Q: The target is head decoration protein D from bacteriophage lambda.

Target sequence: MTALSADRTTPRRERHKRHVPVGGAVKLYAGAMVGINAAGFLVPVTAVATLKAVARNERTVDNLLGANGAQVAETSLGTFRYENSASADLITRADIGSDAYGVDDQTVAKTSATNTRSVVGKIHDVDDQGVWVTFA

Starting nanobody, numbered sequentially along the chain: EVQLVESGGGLVQPGGSLRLSCVGSGRTGGIYFTGWYRQAPGQEPEFLARIFYDGDTYYADSVKGRFTISRDLAKSTVYLQMDYLKPEDTAVYYCNALDLETGRQAWGQGTQVTVSS

In silico complex, binder last:
């Protein structure tokens, strides 16, 4: 039997911040979109379909010469403005509420480009300065 | 997994130049950088240069100004141009690539460069 038979002291943490071991041989810029790869390490968003838990990287971490997990980065959930794509990938107000896809660590698009991009978050708003993306 | 094959090594006189090639095949999506290391007998591998997916480059101080990394995306090939070669550049040269999806680095088989009179 694995169910509780007494009260449990359940620890709490802040939900908007995460400290994640950084992938080997990468550099993460402050403000960039970053995600967790299949090995469980934080890497920059690129045209890669499998990144998870995308968030804003808070401070630059240079792990270019380090192994996986040699450094840790702080990430934040929230709503942040990133660069829009052009042409067929241009996000418009009609896309508000839909998924945003990562083109690179500062640029989002409205399509997955045939499953080559990760979902980075939800499109919260669009204006002439960029796309407001919610990481939740 | 990406497969990497180096070529272009050989014997060259001091002061000479050589261009190495690293051809990638197989799964090339998710490659964050392709780069070069070298290893002389009895020594630890030495990082030389990397070119990132966005075209940015990074060089070890020991080769800055003499070695140039570049790429041809259409041919899935990364080059290392080596100028003003010295006998101490003699080593096996390896290319490698970092796959961001898996966090693993792929390595080629190596190509011998010998700088000698």
């Amino acid at each position: 039997m694995t169910a509780l038979s007494a009260d449990r002291t359940t620890p709490r943490r802040e939900r908007h911040k995460r400290h994640v071991p950084v992938g080997g041989a990468v550099k993460l810029y402050a403000g960039a979109m970053v995600g967790i790869n299949a090995a469980g390490f934080l890497v920059p968003v690129t045209a890669v379909a499998t990144l998870k838990a995308v968030a804003r990287n808070e401070r630059t971490v240079d792990n270019l010469l380090g192994a996986n997990g040699a450094q840790v980065a702080e990430t934040s959930l929230g709503t942040f403005r990133y660069e829009n794509s052009a042409s067929a990938d241009l996000i418009t107000r009609a896309d508000i509420g839909s998924d945003a896809y990562g083109v690179d660590d500062q640029t989002v698009a409205k399509t997955s480009a045939t499953n080559t991009r990760s979902v980075v978050g939800k499109i919260h708003d669009v204006d002439d300065q960029g796309v407001w993306v919610t990481f939740a | 997994e990406v497969q990497l094959v180096e070529s272009g090594g050989g014997l060259v006189q001091p002061g000479g130049s050589l261009r190495l090639s690293c051809v990638g095949s197989g799964r090339t999506g998710g490659i964050y950088f392709t780069g070069w290391y070298r290893q002389a007998p009895g020594q630890e591998p030495e990082f030389l240069a990397r070119i990132f997916y966005d075209g940015d480059t990074y060089y070890a101080d020991s080769v800055k100004g003499r070695f140039t990394i570049s790429r041809d995306l259409a041919k899935s090939t990364v080059y290392l141009q080596m100028d003003y070669l010295k006998p101490e550049d003699t080593a096996v040269y390896y290319c490698n690539a970092l796959d961001l999806e898996t966090g693993r680095q792929a390595w080629g088989q190596g190509t011998q460069v010998t700088v000698s009179s």

A: All the structures and changes in binding described here are computed predictions, not measurements.

Q: The first candidate carries Leu98Tyr, in the binder's CDR3. What does it do?

A: The starting design has no reliable placement on the target, so Leu98 has no known partner. Predicted affinity decreases with tyrosine. The placement stays uncertain, leaving no contacts to explain the drop, and the starting design remains the parent.

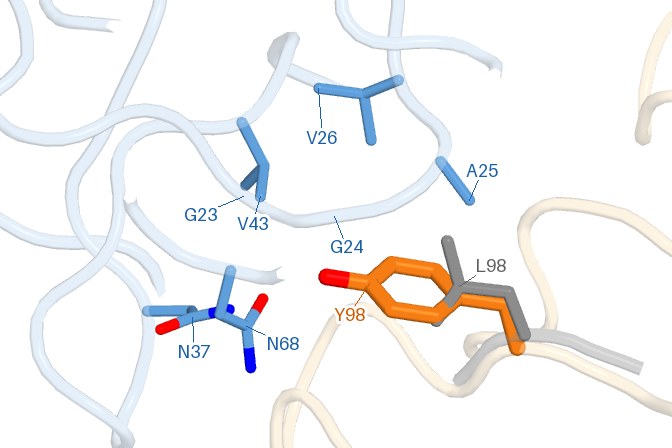
Leu98Tyr near target Ala25, Val26 and Val43, with the old side chain gray, the new one orange and target residues blue. Here and below, any dashes link polar atoms that lie close in one sampled model; some don't hold up in repeat predictions, and the text doesn't count them.

Q: What about Gly103Leu, further along CDR3?

A: Gly103 has no side chain and no dependable contacts. The candidate underperforms in silico and is dropped. Leucine adds hydrophobic surface, but the binder still has no settled position.

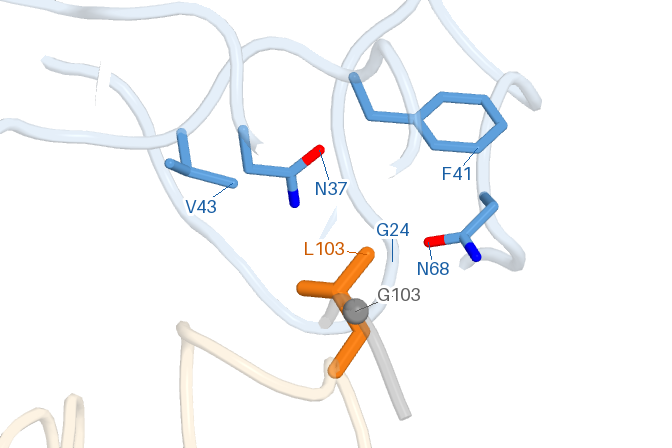
Gly103Leu with target Asn37, Phe41 and Val43.

Q: And Gly30Gln in CDR1 together with Arg50Phe in CDR2?

A: Neither old residue has an established partner. Predicted affinity is lower, so neither substitution is kept. One stiffens a loop and the other trades a charge for a ring, but their effects cannot be separated and the pose remains doubtful.

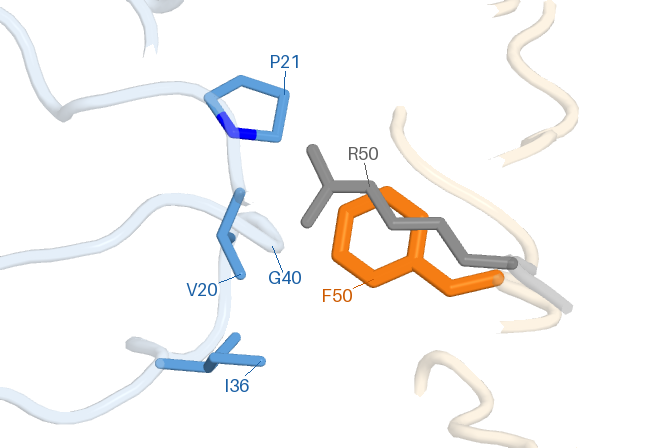
Arg50Phe near target Val20, Pro21 and Ile36, with the old binder laid onto the new pose.

Q: How does Phe33Ile in CDR1 fare?

A: Phe33 likewise has no contacts that can be trusted. Replacing its ring with a branched chain is predicted to destabilize the complex, and the parent stands. No credible interface emerges to show why.

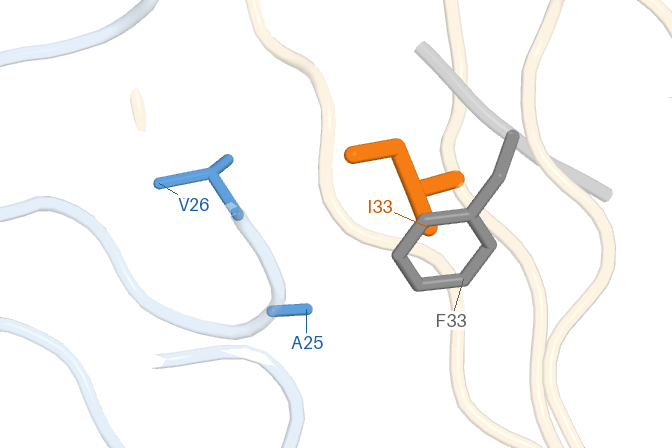
Phe33Ile beside target Ala25 and Val26.

Q: Next come Thr102Tyr and Gly103Leu together, both in CDR3.

A: These replace two small residues with no assigned partners. Predicted affinity rises sharply, and this candidate becomes the parent. The binder now adopts a well-defined pose, with Tyr102 against target Ala38 and Leu103 against target Gly23, Phe41 and Val43. Covering that hydrophobic patch plausibly anchors the loop. Leucine alone did not help earlier, so for now the gain belongs to the pair.

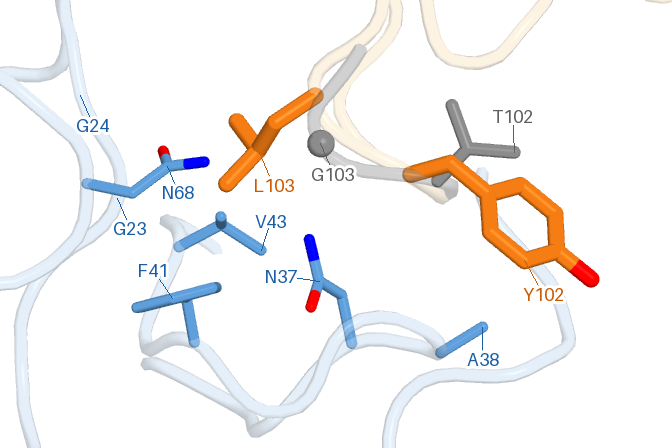
Thr102Tyr and Gly103Leu with target Gly23, Ala38, Phe41 and Val43.

Q: What happens with Tyr53Asn in CDR2?

A: In the parent, Tyr53 forms a hydrogen bond with target Asp105. Predicted affinity increases, and the substitution is carried forward. Asn53 gives up that bond and only grazes target Thr46, so the contacts do not explain the gain. Perhaps the smaller side chain lets the neighboring loops settle more comfortably.

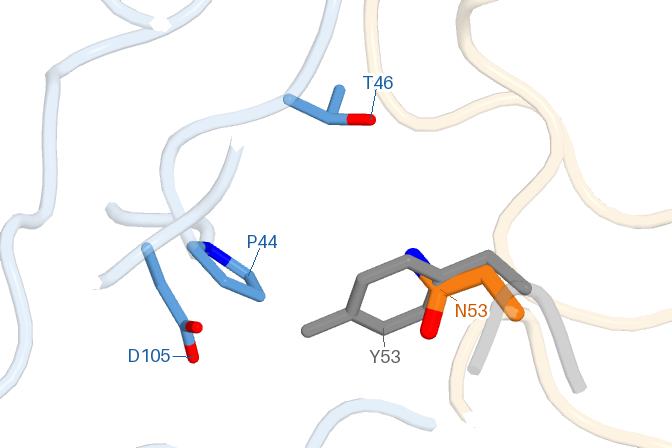
Tyr53Asn with target Pro44, Thr46 and Asp105.

Q: And Gly29Leu in CDR1 combined with Phe52Leu in CDR2?

A: The backbone of Gly29 hydrogen-bonds to target Thr46, while Phe52 rests against target Leu64. Predicted affinity falls steeply, and the parent is retained. The binder no longer has a dependable pose. A side chain at 29 may crowd a close backbone approach, or leucine at 52 may cover Leu64 poorly, but this candidate cannot tell the two apart.

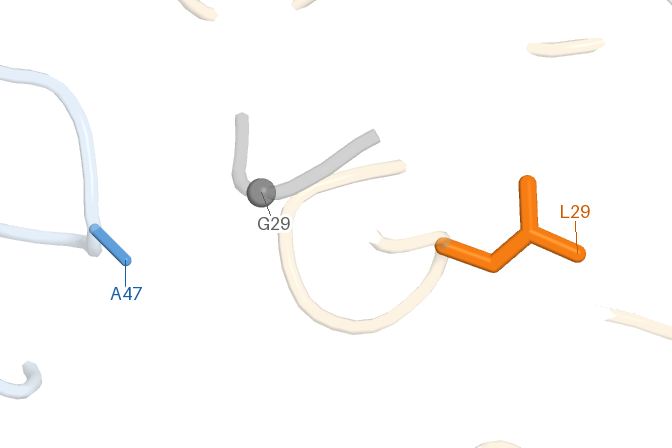
Gly29Leu near target Ala47, with the variant laid onto the earlier design's pose.

Q: What does Gly29Lys do by itself?

A: It alters the same glycine that bonds to target Thr46, leaving Phe52 in place. Predicted affinity is far lower, so glycine stays. The pose again becomes uncertain. Both a hydrophobic and a charged residue have now accompanied a large loss here, which suggests that the loop needs glycine's small size or backbone freedom.

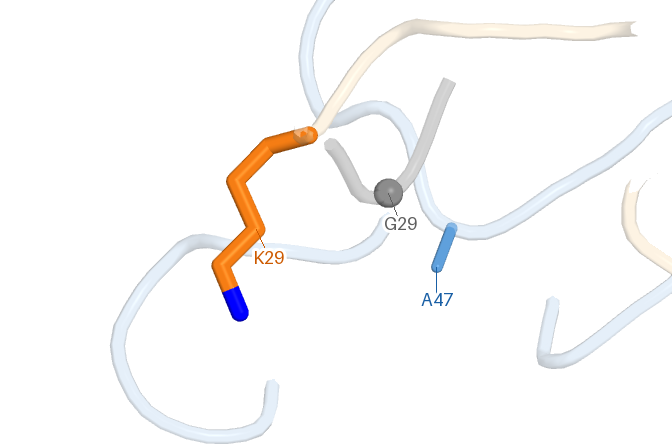
Gly29Lys beside target Ala47.

Q: How about Leu100Gly in CDR3?

A: Leu100 nestles against target Val43, Pro44 and Thr46, and its backbone hydrogen-bonds to target Asn37. The substitution is predicted to destabilize the complex greatly and is discarded. No trustworthy interface remains. Glycine could in principle make the same backbone bond, so the likely costs are lost hydrophobic burial and a floppier loop.

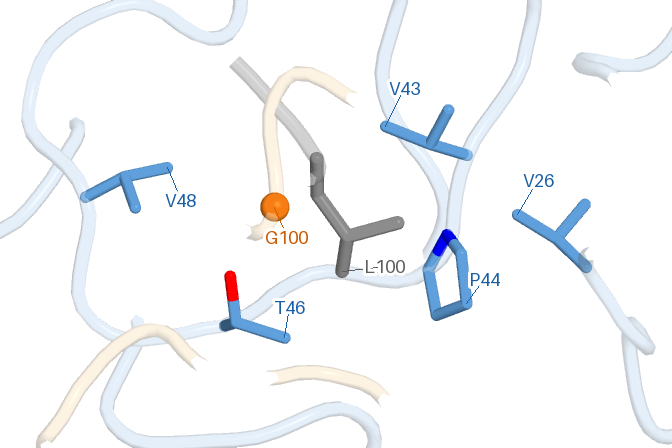
Leu100Gly with target Val43, Pro44 and Thr46.

Q: What comes of Tyr32Leu in CDR1?

A: The ring of Tyr32 lies against target Val26 and Pro44, and its hydroxyl bonds to the backbone of target Lys27. This candidate underperforms badly in silico, and tyrosine is kept. The binder loses its defined placement. Leucine is hydrophobic but offers neither a flat ring nor a hydrogen bond, and either omission could matter.

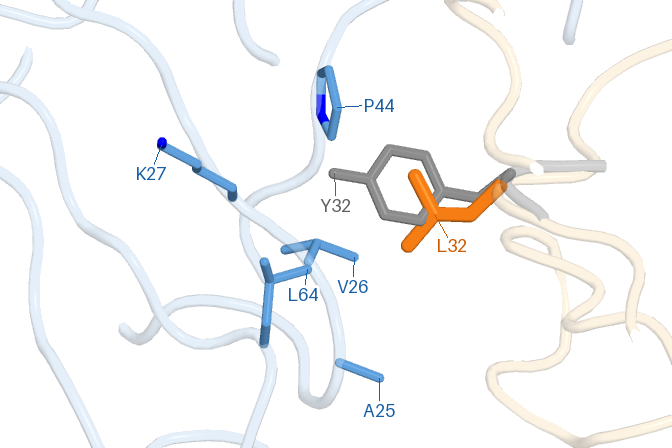
Tyr32Leu near target Val26, Lys27 and Pro44, with the variant laid onto the earlier design's pose.

Q: And Asp54Asn in CDR2?

A: Asp54 makes only glancing contact with target Tyr29. Predicted affinity is higher, making this candidate the new parent. Asn54 brushes Tyr29 just as lightly, so no new contact accounts for the result. Removing a negative charge at the rim may lower the cost of shedding water as the proteins meet.

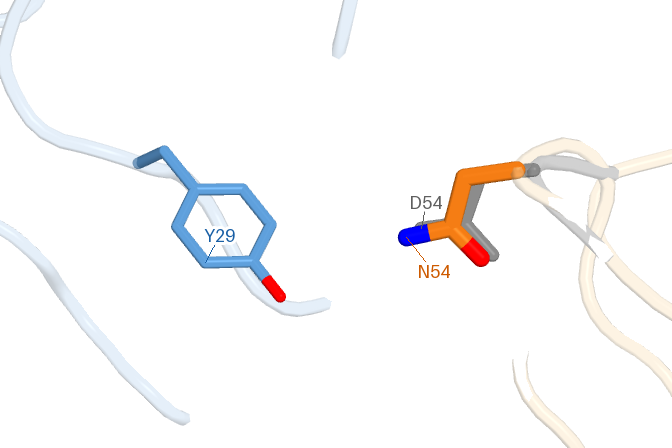
Asp54Asn beside target Tyr29.

Q: Back in CDR3, what is the effect of Glu101Met?

A: Glu101 uses its backbone to hydrogen-bond with target Asn37 and the backbone of target Ala38. Its side chain lies against target Thr50 and hydrogen-bonds to it. Predicted affinity decreases, so the parent is unchanged. Met101 keeps both backbone bonds but leaves Thr50 for target Val48. That hydrophobic contact apparently does not repay the lost polar one.

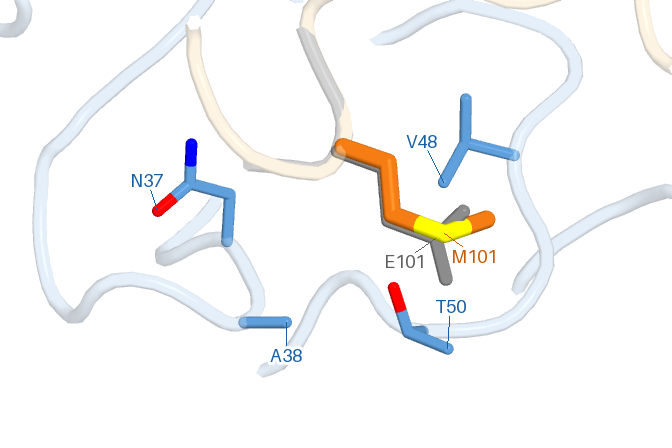
Glu101Met with target Asn37, Ala38, Val48 and Thr50.

Q: What if Tyr102Thr restores the starting residue?

A: Tyr102 leans on target Ala38. Predicted affinity is essentially unchanged, and the parent keeps its tyrosine. Thr102 only skims target Asn37 and Ala39, and the binder's Glu101 loses its backbone bond to Asn37. The ring therefore seems dispensable in this background, pointing to Leu103 as the more important of the pair. Yet Leu103 with Thr102 did not help the starting design, so its value may depend on context, such as the later CDR2 substitutions.

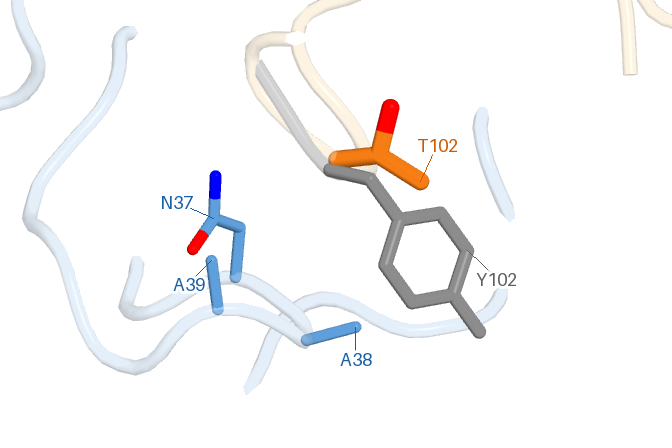
Tyr102Thr with target Asn37, Ala38 and Ala39.

Q: How do Phe52Val and Leu103Ile fare together?

A: Phe52 covers target Leu64, and Leu103 contacts target Gly23, Phe41 and Val43. Predicted affinity falls a long way, and neither substitution is adopted. Val52 makes no consistent contact. Ile103 keeps Gly23 and reaches target Asn68 but leaves Phe41 and Val43. The binder's Gly29 also loses a backbone-to-backbone bond with target Ala47. Both side chains branch close to the backbone and may fit their hydrophobic patches poorly, though the share of each is unknown.

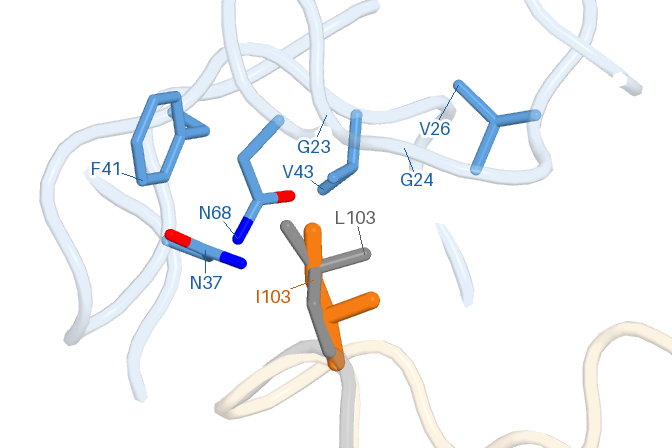
Leu103Ile with target Gly23, Phe41, Val43 and Asn68.

Q: And Tyr102Ala with Leu103Phe?

A: These replace the tyrosine on target Ala38 and the leucine on target Gly23, Phe41 and Val43. Predicted affinity is much lower, so the parent stays. The binder's position becomes unreliable. Since threonine was tolerated at 102, an oversized ring at 103 is a reasonable suspect, but alanine may contribute too.

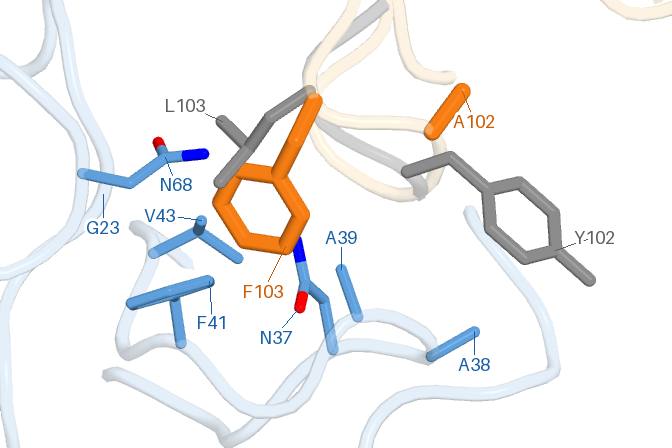
Tyr102Ala and Leu103Phe near target Ala38, Phe41 and Val43, with the variant laid onto the earlier design's pose.

Q: What does Leu100Ile change?

A: It swaps an isomer for the leucine that contacts target Val43, Pro44 and Thr46. The candidate underperforms in silico and is set aside. Ile100 keeps those contacts and the backbone bond to target Asn37, and even adds target Val48. However, the binder's Gly29 loses its bond to target Thr46. The different branching may nudge CDR1 out of position, so an extra contact need not mean a better fit.

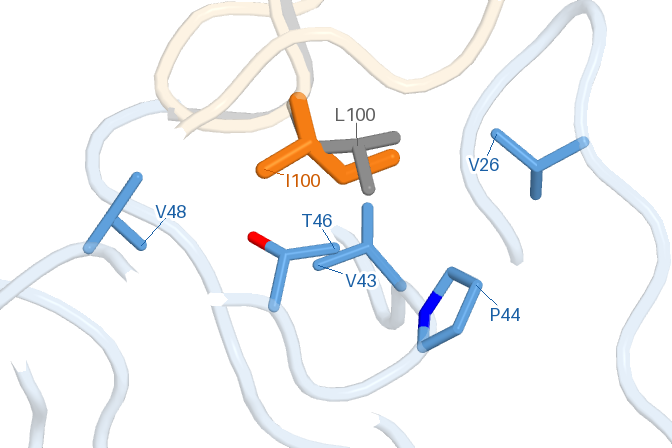
Leu100Ile with target Val43, Pro44, Thr46 and Val48.

Q: What about Tyr32Phe?

A: This keeps the ring that lies against target Val26 and Pro44, and removes the hydroxyl that bonds to the backbone of target Lys27. Predicted affinity decreases sharply, and Tyr32 remains. The model can no longer place the binder with confidence. Leucine and phenylalanine both lack the hydroxyl, so that hydrogen bond probably helps fix the binder's orientation.

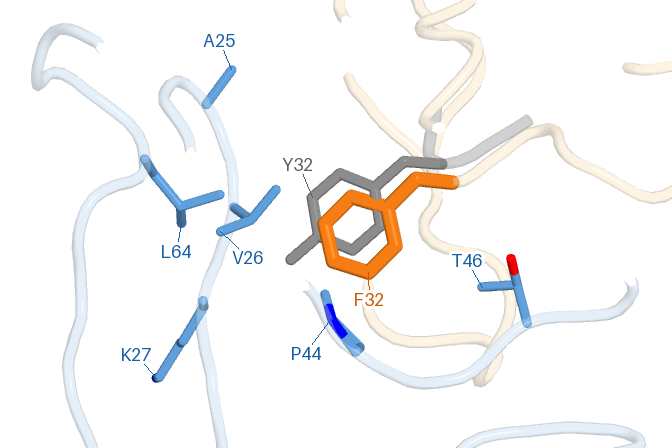
Tyr32Phe with target Val26, Lys27 and Pro44.

Q: Which design is best overall?

A: It is the parent carrying Tyr53Asn, Asp54Asn, Thr102Tyr and Gly103Leu. Its predicted affinity is far higher than the starting design's, and its modelled interface is well defined.

Final sequence: EVQLVESGGGLVQPGGSLRLSCVGSGRTGGIYFTGWYRQAPGQEPEFLARIFNNGDTYYADSVKGRFTISRDLAKSTVYLQMDYLKPEDTAVYYCNALDLEYLRQAWGQGTQVTVSS

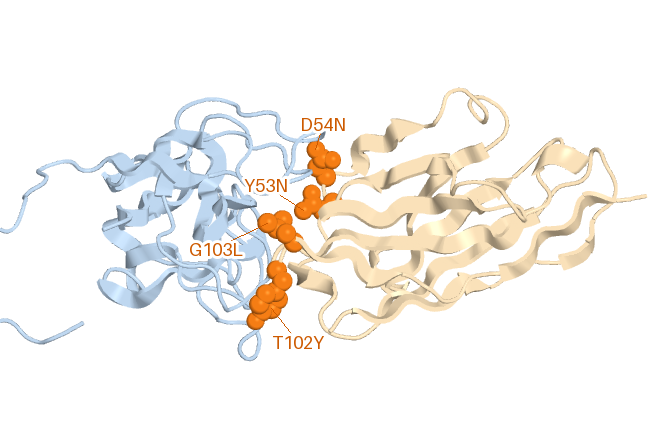
The whole final complex, with the target pale blue, the binder pale orange and side chains that differ from the start as orange spheres.

Q: What does this target want from a binder?

A: The predictions favor a CDR3 that covers the hydrophobic strand residues Phe41, Val43 and Pro44 of the target while its backbone bonds to target Asn37 and Ala38. Leucine suits binder positions 100 and 103, although 103 was varied from leucine only alongside other substitutions. Glu101 adds a polar link to target Thr50, Leu98 contacts target Ala25, and position 102 accepts tyrosine or threonine.

In CDR1, they favor Gly29, whose backbone bonds to target Thr46 and Ala47, and Tyr32, whose hydroxyl reaches the backbone of target Lys27. In CDR2, they favor keeping Phe52 against target Leu64, though it was never changed alone, and placing small, neutral asparagines at 53 and 54.

The things to avoid, by these predictions, are bulk at 29, losing the hydroxyl at 32, removing or rebranching the side chain at 100, and trading the polar contact at 101 for a hydrophobic one. Shape and well-placed hydrogen bonds appear to matter more here than simply adding hydrophobic surface.